Design review of a nanobody against a PurP N-terminal domain protein

The target is an IMP biosynthesis enzyme PurP N-terminal domain-containing protein from Nitrososphaerota, and the sequence used may be a single domain of it. The site lies where a strand runs beside a helical stretch, forming a largely hydrophobic patch with charged residues around its rim. All structures and effects on binding described here are computed, so they are plausible estimates and not measurements.

Target sequence: MIKRSEMQKIASEYTDPKIGVLGSHSALEIMDGAKDEDFETVVYCQKGREVPYQRFNRIADEIKIVKKFKDMASPANQKLMRENNTIIVPHRSLTAYLGYDILENKLKVPIFGNRKLFQAEGKEKIREISIIC

Starting nanobody: QVQLQESGGGLVQAGGSLRLSCTTSGLTSSITAISWFRQAPGEEREFVGAISWKGRFTDYADSVKGRFTISRDNAKNTFYLQMNSLKTEDTAVYYCAAVSGLYFRDDDGLDYWGQGTQVTVSS

Predicted structure:
Amino acid sequence: MIKRSEMQKIASEYTDPKIGVLGSHSALEIMDGAKDEDFETVVYCQKGREVPYQRFNRIADEIKIVKKFKDMASPANQKLMRENNTIIVPHRSLTAYLGYDILENKLKVPIFGNRKLFQAEGKEKIREISIIC
Amino acid sequence: QVQLQESGGGLVQAGGSLRLSCTTSGLTSSITAISWFRQAPGEEREFVGAISWKGRFTDYADSVKGRFTISRDNAKNTFYLQMNSLKTEDTAVYYCAAVSGLYFRDDDGLDYWGQGTQVTVSS
């Protein structure tokens, strides 16, 4: 079980945290909300699905290609996401592709649910979820 | 506009060492890592190792762990592959590639490649 305090420590060490989103139905809306809060954004999308994010590059600051979303949970990819100061927004796609076991026990990337990062703005587009250890 | 150029290849005896360089230019903010691959005649390209763009993370194929080291020269946008304890099985064309995504061990997901440099290890 990944401890919440471990994820909070990782996030506190970030410089200029970026909001990471899986490239799915709601990704542009989530990133638009993050831009309203002056965050940089990164979208993880499957190869061949990147055109919408290229068109809206003012909302999607970075586009990272993945073969399969499940590959994001590999130890190597987690290190890359942490090196890029990434905080992942937990959308239904994240749970659907990775599953609860990975999210609870293996994914050592901070997940948005820390009210201190977003609470002052009260934005409904960015869902508030407990950090999954 | 994105360019990578390998150099430093050559002939070396087994047990010897060689250092390859990958000089980069025109890389965008989307680049995550630099990967090294190699290809022997008649074989598919295989992953050798990678270093994250900021240099804090490295990963290696099992066949080269402990013998090869990847590093970065922060001032020159140059990446190095230090190859020690070389074996004849290490003979291949070595490529560096820029990774714009999260999966750096698979060559079919990478868009930016150097032209390659030959390494030949004689017995």
């Amino acid at each position: 079980m990944i401890k919440r305090s471990e994820m909070q420590k990782i996030a506190s060490e970030y410089t200029d945290p970026k909001i990471g989103v899986l490239g799915s139905h709601s990704a542009l809306e989530i990133m638009d909300g993050a831009k309203d809060e002056d965050f940089e954004t990164v979208v993880y999308c499957q190869k061949g699905r990147e055109v919408p994010y290229q068109r809206f590059n003012r909302i999607a600051d970075e586009i990272k290609i993945v073969k399969k979303f499940k590959d994001m949970a590999s130890p190597a990819n987690q290190k890359l996401m942490r090196e890029n100061n990434t905080i992942i927004v937990p959308h239904r796609s994240l749970t659907a592709y990775l599953g609860y076991d990975i999210l609870e026990n293996k994914l050592k990337v901070p997940i948005f649910g820390n009210r201190k990062l977003f609470q002052a703005e009260g934005k409904e587009k960015i869902r508030e979820i407990s950090i999954i250890c | 506009q994105v360019q990578l150029q390998e150099s430093g290849g050559g002939l070396v005896q087994a047990g010897g060492s060689l250092r390859l360089s990958c000089t980069t230019s025109g890389l965008t903010s989307s680049i995550t890592a630099i990967s090294w691959f190699r290809q022997a005649p008649g074989e598919e390209r295989e992953f050798v190792g990678a270093i994250s763009w900021k240099g804090r993370f490295t990963d290696y194929a099992d066949s080269v762990k402990g013998r090869f080291t990847i590093s970065r020269d922060n001032a020159k946008n140059t990446f190095y592959l230090q190859m020690n304890s070389l074996k004849t099985e290490d003979t291949a064309v070595y490529y560096c590639a820029a990774v714009s995504g999260l999966y750096f061990r698979d060559d079919d997901g990478l868009d930016y490649w150097g032209q390659g440099t030959q390494v030949t290890v004689s017995s």

Numbering is sequential along each chain and follows no antibody scheme. In the starting model, the binder's CDR3 sets L102 against target Y44, V66, N77 and L80, while its D106 forms a salt bridge with target K67. CDR1 hydrogen-bonds to target K64 through S30 and T32, and CDR2 to target E83 through S52, K54 and R56. Every substitution is in the binder and is made on the best design so far.

Round 1 tries F104Y, which comes out behind the starting design in the prediction. In CDR3, F104 rests against target A76 and L80. An added hydroxyl may suit that nonpolar spot poorly in this version of the loop, but the variant cannot be placed reliably, so its contacts are unknown.

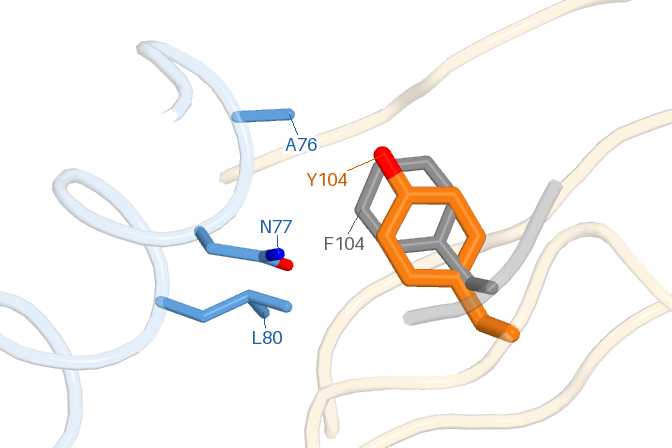
F104Y is shown near target A76, N77 and L80, with the old side chain gray, the new one orange and target residues blue. Only one of the repeated predictions is pictured each time, with dashes for its possible hydrogen bonds; some don't hold up in repeat predictions, and the text doesn't count them.

In round 2, G101S/D108I underperforms in silico. Both CDR3 residues are marginal contacts, G101 grazing target K64 and I65, and D108 target K47 and K67. The variant has no dependable docking. Lost glycine flexibility or the removal of an acid near lysines could be responsible.

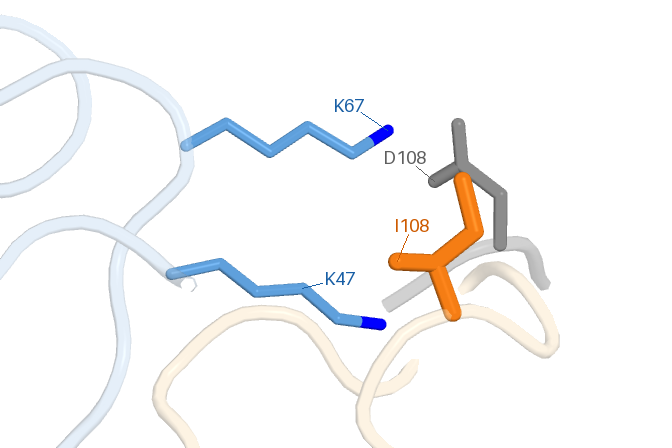
D108I is shown beside target K47 and K67.

Round 3 makes S100N, which comes out ahead in the prediction and becomes the best design so far. This CDR3 position only brushes target I63, K64 and I65, both before and after. Asparagine offers a longer polar side chain, but its contacts do not explain the gain.

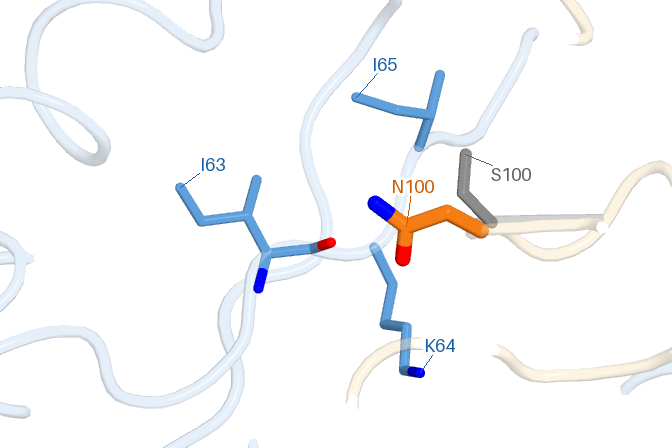
S100N is shown alongside target I63, K64 and I65.

With T32E/G109E in round 4, the prediction is about level, and the pair is not kept. In CDR1, E32 replaces threonine's hydrogen bond to target K64 with a salt bridge but gives up target L80. In CDR3, E109 forms a salt bridge with target K47 in place of a backbone hydrogen bond. Binder L102 meanwhile gains target D71 and loses L80 and M81, so poorer hydrophobic packing may offset the new charge pairs.

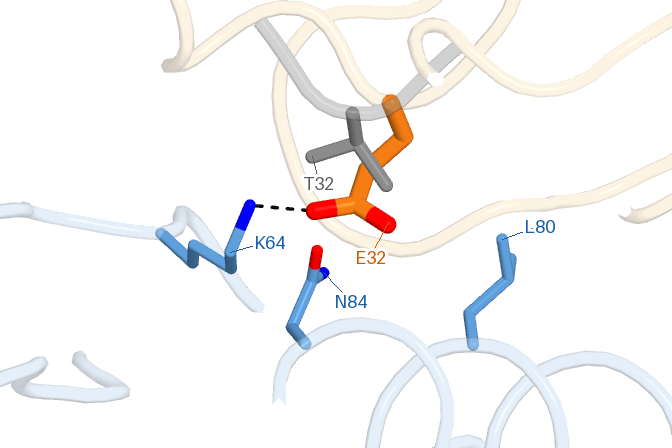
T32E is shown with target K64, L80 and N84.

Round 5 tests F57W/Y103G, and the design falls behind in the prediction. F57 in CDR2 lies on target A76, K79 and L80, and Y103 in CDR3 leans on target I65 and K67. No trustworthy placement emerges for the variant. Tryptophan may crowd the helix, or glycine may leave CDR3 too loose.

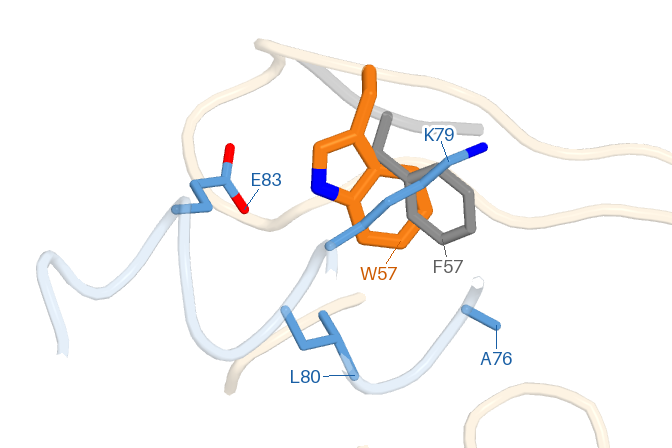
F57W is shown with target A76, K79, L80 and E83.

Round 6 combines T32V/S52T/L102G/D106E and underperforms by a wide margin in silico. The model cannot settle on a complex. Glycine removes the leucine side chain that by now sits among target Y44, V66, M72, N77, L80 and M81, and valine cannot keep threonine's hydrogen bond to target K64. Emptying the hydrophobic patch is a likely cause, though the milder changes facing target E83 and K67 may contribute.

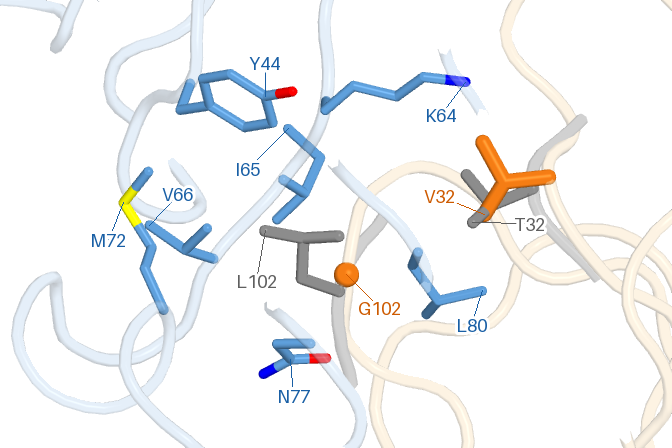
L102G and T32V are laid onto the earlier design's pose, near target Y44, K64, V66, M72 and L80.

In round 7, S30N/S52T/K54F/D108S comes out far behind in the prediction. Beforehand, S30 bonds to target K64 through its backbone, S52 and K54 hydrogen-bond to target E83, and D108 skims target K67. The variant has no reliable position. A disturbed CDR2 hold on E83 is plausible, but no substitution is isolated.

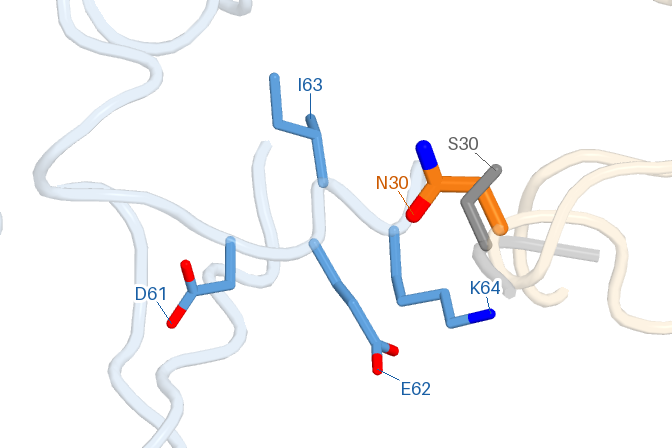
S30N is shown beside target D61, E62, I63 and K64.

Round 8 brings W53F/F57I, which strongly underperforms in silico. In CDR2, W53 has only a glancing contact with target E83, whereas F57 covers target A76, K79 and L80. The variant's docking is uncertain. Isoleucine may cover the helix less well than a flat ring, and the tryptophan may help shape the loop.

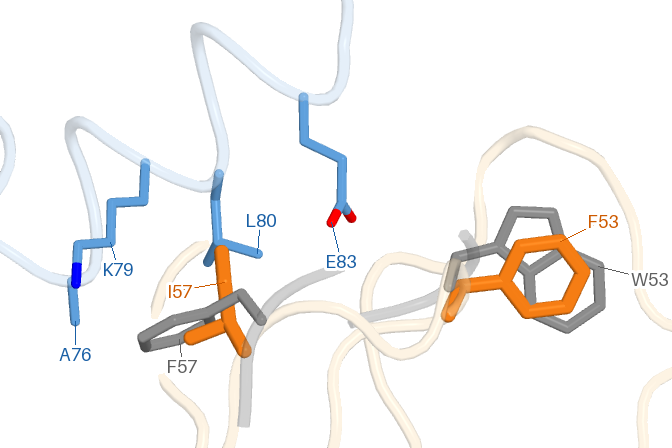
F57I and W53F are shown with target A76, K79, L80 and E83.

K54D, alone in round 9, lands far behind in the prediction. Binder K54 lies along target E83 and hydrogen-bonds to its backbone. Aspartate is short, cannot donate that bond and brings a negative charge next to the glutamate, which probably explains why no convincing complex is found.

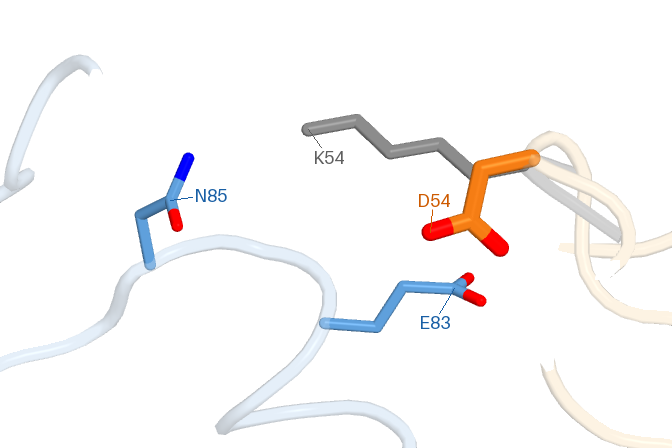
K54D is laid onto the earlier design's pose, beside target E83 and N85.

Round 10 tries G101A/L102A, and it underperforms heavily in silico. Alanine at 102 would leave much of the patch around target Y44, V66 and M72 uncovered. A methyl at 101 could also disturb the neighbouring backbone bond between binder L102 and target I65. Both are inferences, since the variant cannot be placed with confidence.

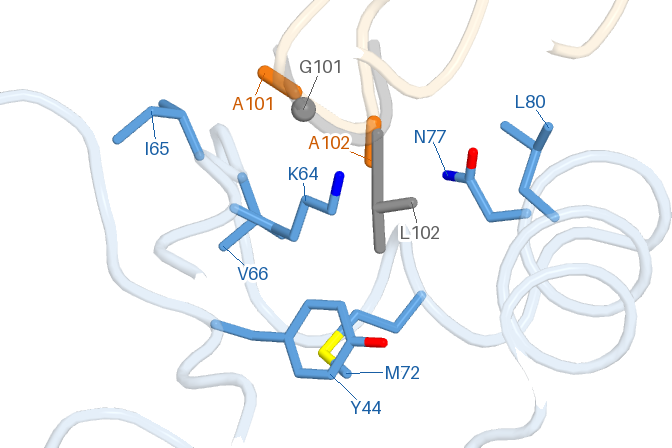
L102A and G101A are laid onto the earlier design's pose, near target Y44, K64, I65, V66 and M72.

In round 11, R56F/L102I roughly ties in the prediction and is not carried forward. F56 in CDR2 still touches target E83 but loses the backbone hydrogen bond, while the backbones of binder K54 and G55 gain bonds to that residue. I102 meets target V66, D71 and N77, giving up Y44, M72, L80 and M81 and the backbone bonds to I65 and N77. Hydrogen bonds gained elsewhere may compensate for this reduced coverage.

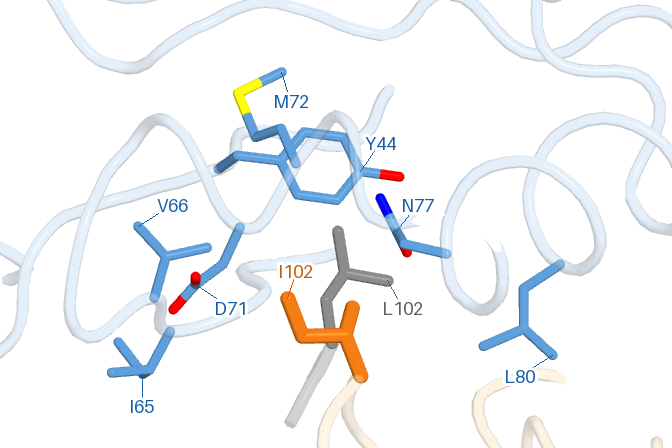
L102I is shown among target Y44, V66, D71, M72, N77 and L80.

Round 12 makes T32D/Y103R, which comes out far ahead in the prediction and joins S100N in the best design so far. D32 forms a salt bridge with target K64 and, unlike E32 earlier, keeps contact with target L80. R103 stays on target I65, leaves K67 and approaches the like charge of K47, which would ordinarily be unfavorable. Binder N100 gains hydrogen bonds to the backbone of target I63 and I65, and the K54 backbone bonds to target E83. The aspartate is an appealing explanation, but neither substitution is tested alone.

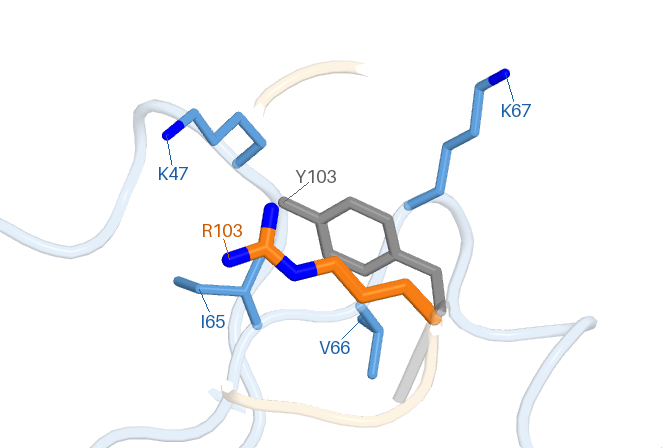
Y103R is shown with target K47, I65, V66 and K67.

With D32A/N100S/R103D/F104P, round 13 drops far behind in the prediction. These changes remove the acid paired with target K64 and the amide bonded to the target strand, reverse the charge near target K47, and replace the ring on target A76 and L80 with a backbone-constraining proline. Any of them could account for the lack of a well-defined complex.

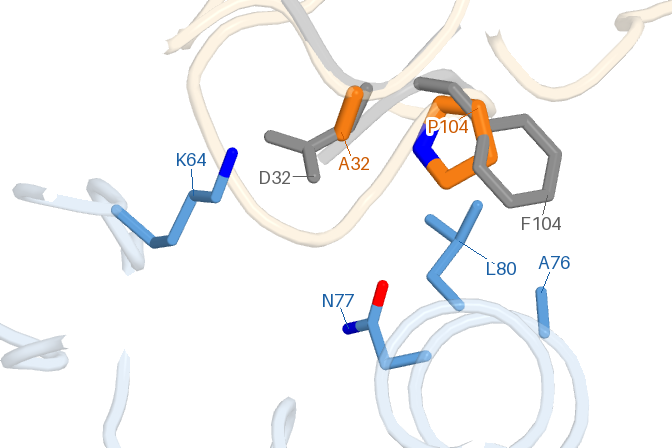
D32A and F104P are shown with target K64, A76, N77 and L80.

Round 14 tests L102F/R103L, which underperforms by a large margin in silico. F102 reaches the same target residues as leucine and keeps the backbone bond to I65, but loses the one to N77. L103 lies against target I65, V66 and K67. Binder R56 loses its bond to target E83, and N100 exchanges its bond to target I65 for one to K64. These modest shifts do not readily explain so large a drop.

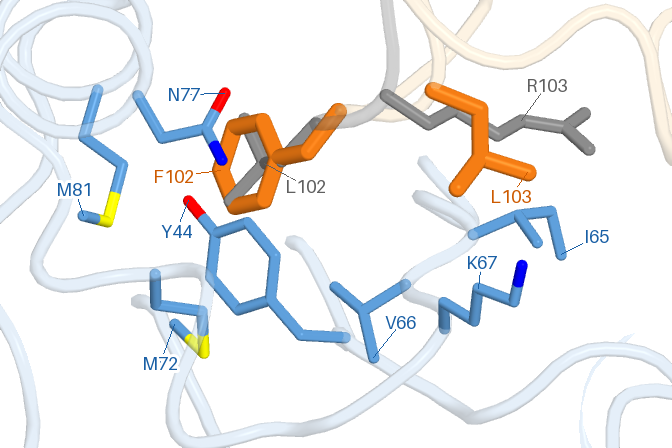
L102F and R103L are shown among target Y44, I65, V66, K67, M72 and N77.

Round 15 tests G55A/L102F/R103L/F104Y, which outperforms the best design so far in silico and takes its place. F102 sits among target Y44, V66, D71, M72, N77 and M81, without leucine's L80 contact or backbone bonds, and the L103 backbone now bonds to target N77. Y104 leaves target A76 and L80 to lie against K67 and D71, hydrogen-bonding to D71 and the K67 backbone. A55 in CDR2, like the glycine, only grazes target E83.

Only G55A/F104Y separates this design from round 14, so that pair makes the difference, although F104Y alone loses in round 1. A reasonable inference is that CDR3 sits differently when these residues change together, giving the hydroxyl polar partners. A contribution from A55 cannot be excluded.

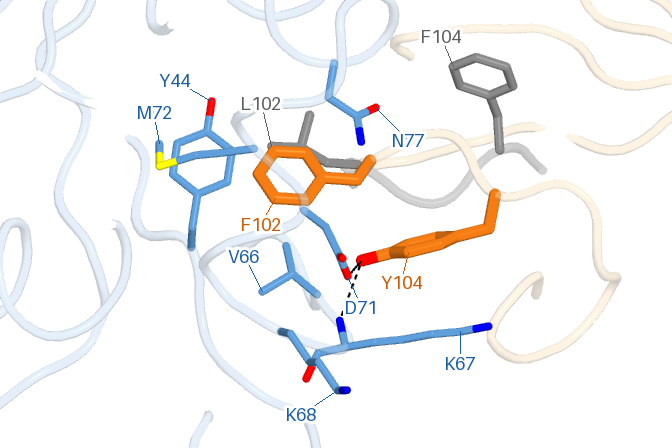
L102F and F104Y are shown among target Y44, V66, K67, D71, M72 and N77.

In round 16, D32L/K54R/F102R/Y104F comes out far behind in the prediction. The set removes the acid facing target K64 and the hydroxyl near target D71, alters the side chain on target E83, and puts a charge into the hydrophobic patch. Burying arginine is probably costly, but with no reliable model of the variant the causes cannot be separated.

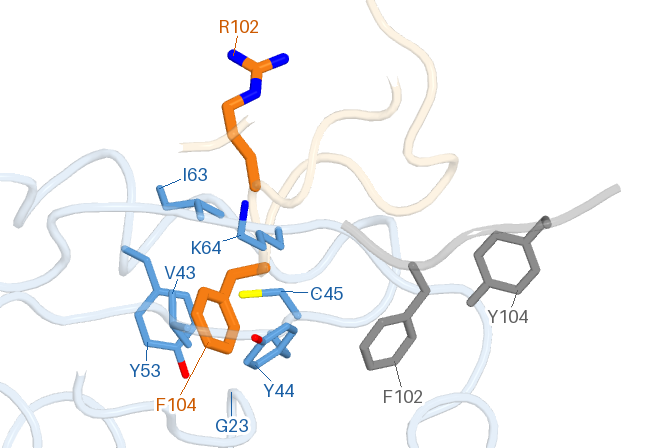
F102R and Y104F are laid onto the earlier design's pose, with target V43, Y44, C45, Y53, I63 and K64.

Round 17 tries K54S/L103Y, which greatly underperforms in silico. S54 hydrogen-bonds to target E83 but lacks lysine's packing and backbone-mediated bonds there. Y103 rests on target K47, V66 and K67 and loses the backbone bond to N77. Binder F102 regains backbone pairing with target I65, while D32 packs against target K64 and leaves L80. The looser hold on the target helix may outweigh the gains along the strand.

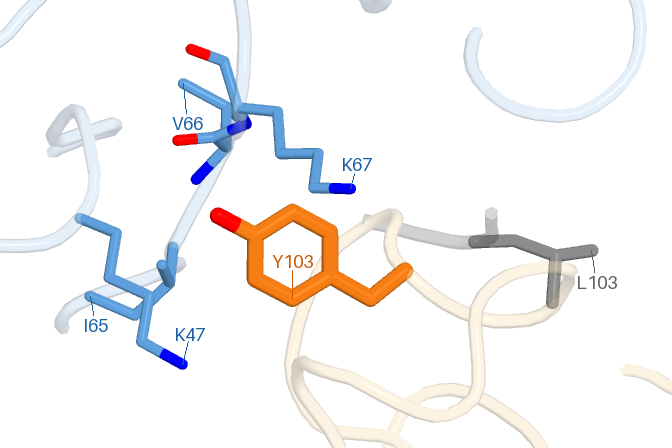
L103Y is shown with the old binder laid onto the new pose, beside target K47, I65, V66 and K67.

The best design overall is that of round 15, which carries T32D/G55A/S100N/L102F/Y103L/F104Y relative to the start. It comes out far ahead of the starting nanobody in the prediction, and its interface is modelled with confidence.

Final nanobody: QVQLQESGGGLVQAGGSLRLSCTTSGLTSSIDAISWFRQAPGEEREFVGAISWKARFTDYADSVKGRFTISRDNAKNTFYLQMNSLKTEDTAVYYCAAVNGFLYRDDDGLDYWGQGTQVTVSS

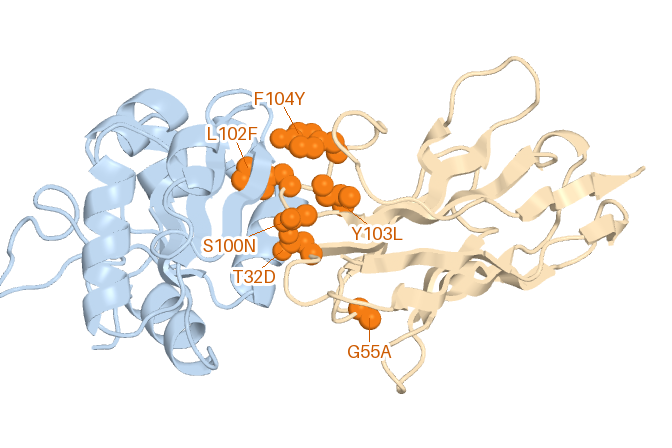
The whole final complex is shown with the target pale blue, the binder pale orange and the side chains that differ from the start as orange spheres.

Against this target, the predictions favor a large hydrophobic side chain at binder position 102, in the patch around target Y44, V66, M72 and M81. Leucine serves, isoleucine is tolerated alongside R56F, and phenylalanine comes out ahead only in the company of A55, L103 and Y104. Positions 102 to 104 are therefore best judged as a unit, with an aromatic at 104 either covering target A76 and L80 or, as tyrosine, bonding to target K67 and D71.

Around that core, the favored design has a short acid at 32 and asparagine at 100 for target K64, an acid at 106 for target K67, serine at 52 and lysine at 54 for target E83, and phenylalanine at 57 on the helix. The clearest thing to avoid is aspartate at 54. Designs with a tiny or charged residue at 102, or with other replacements of K54 or F57, also fall behind in the prediction, though each carries further substitutions that may share the blame.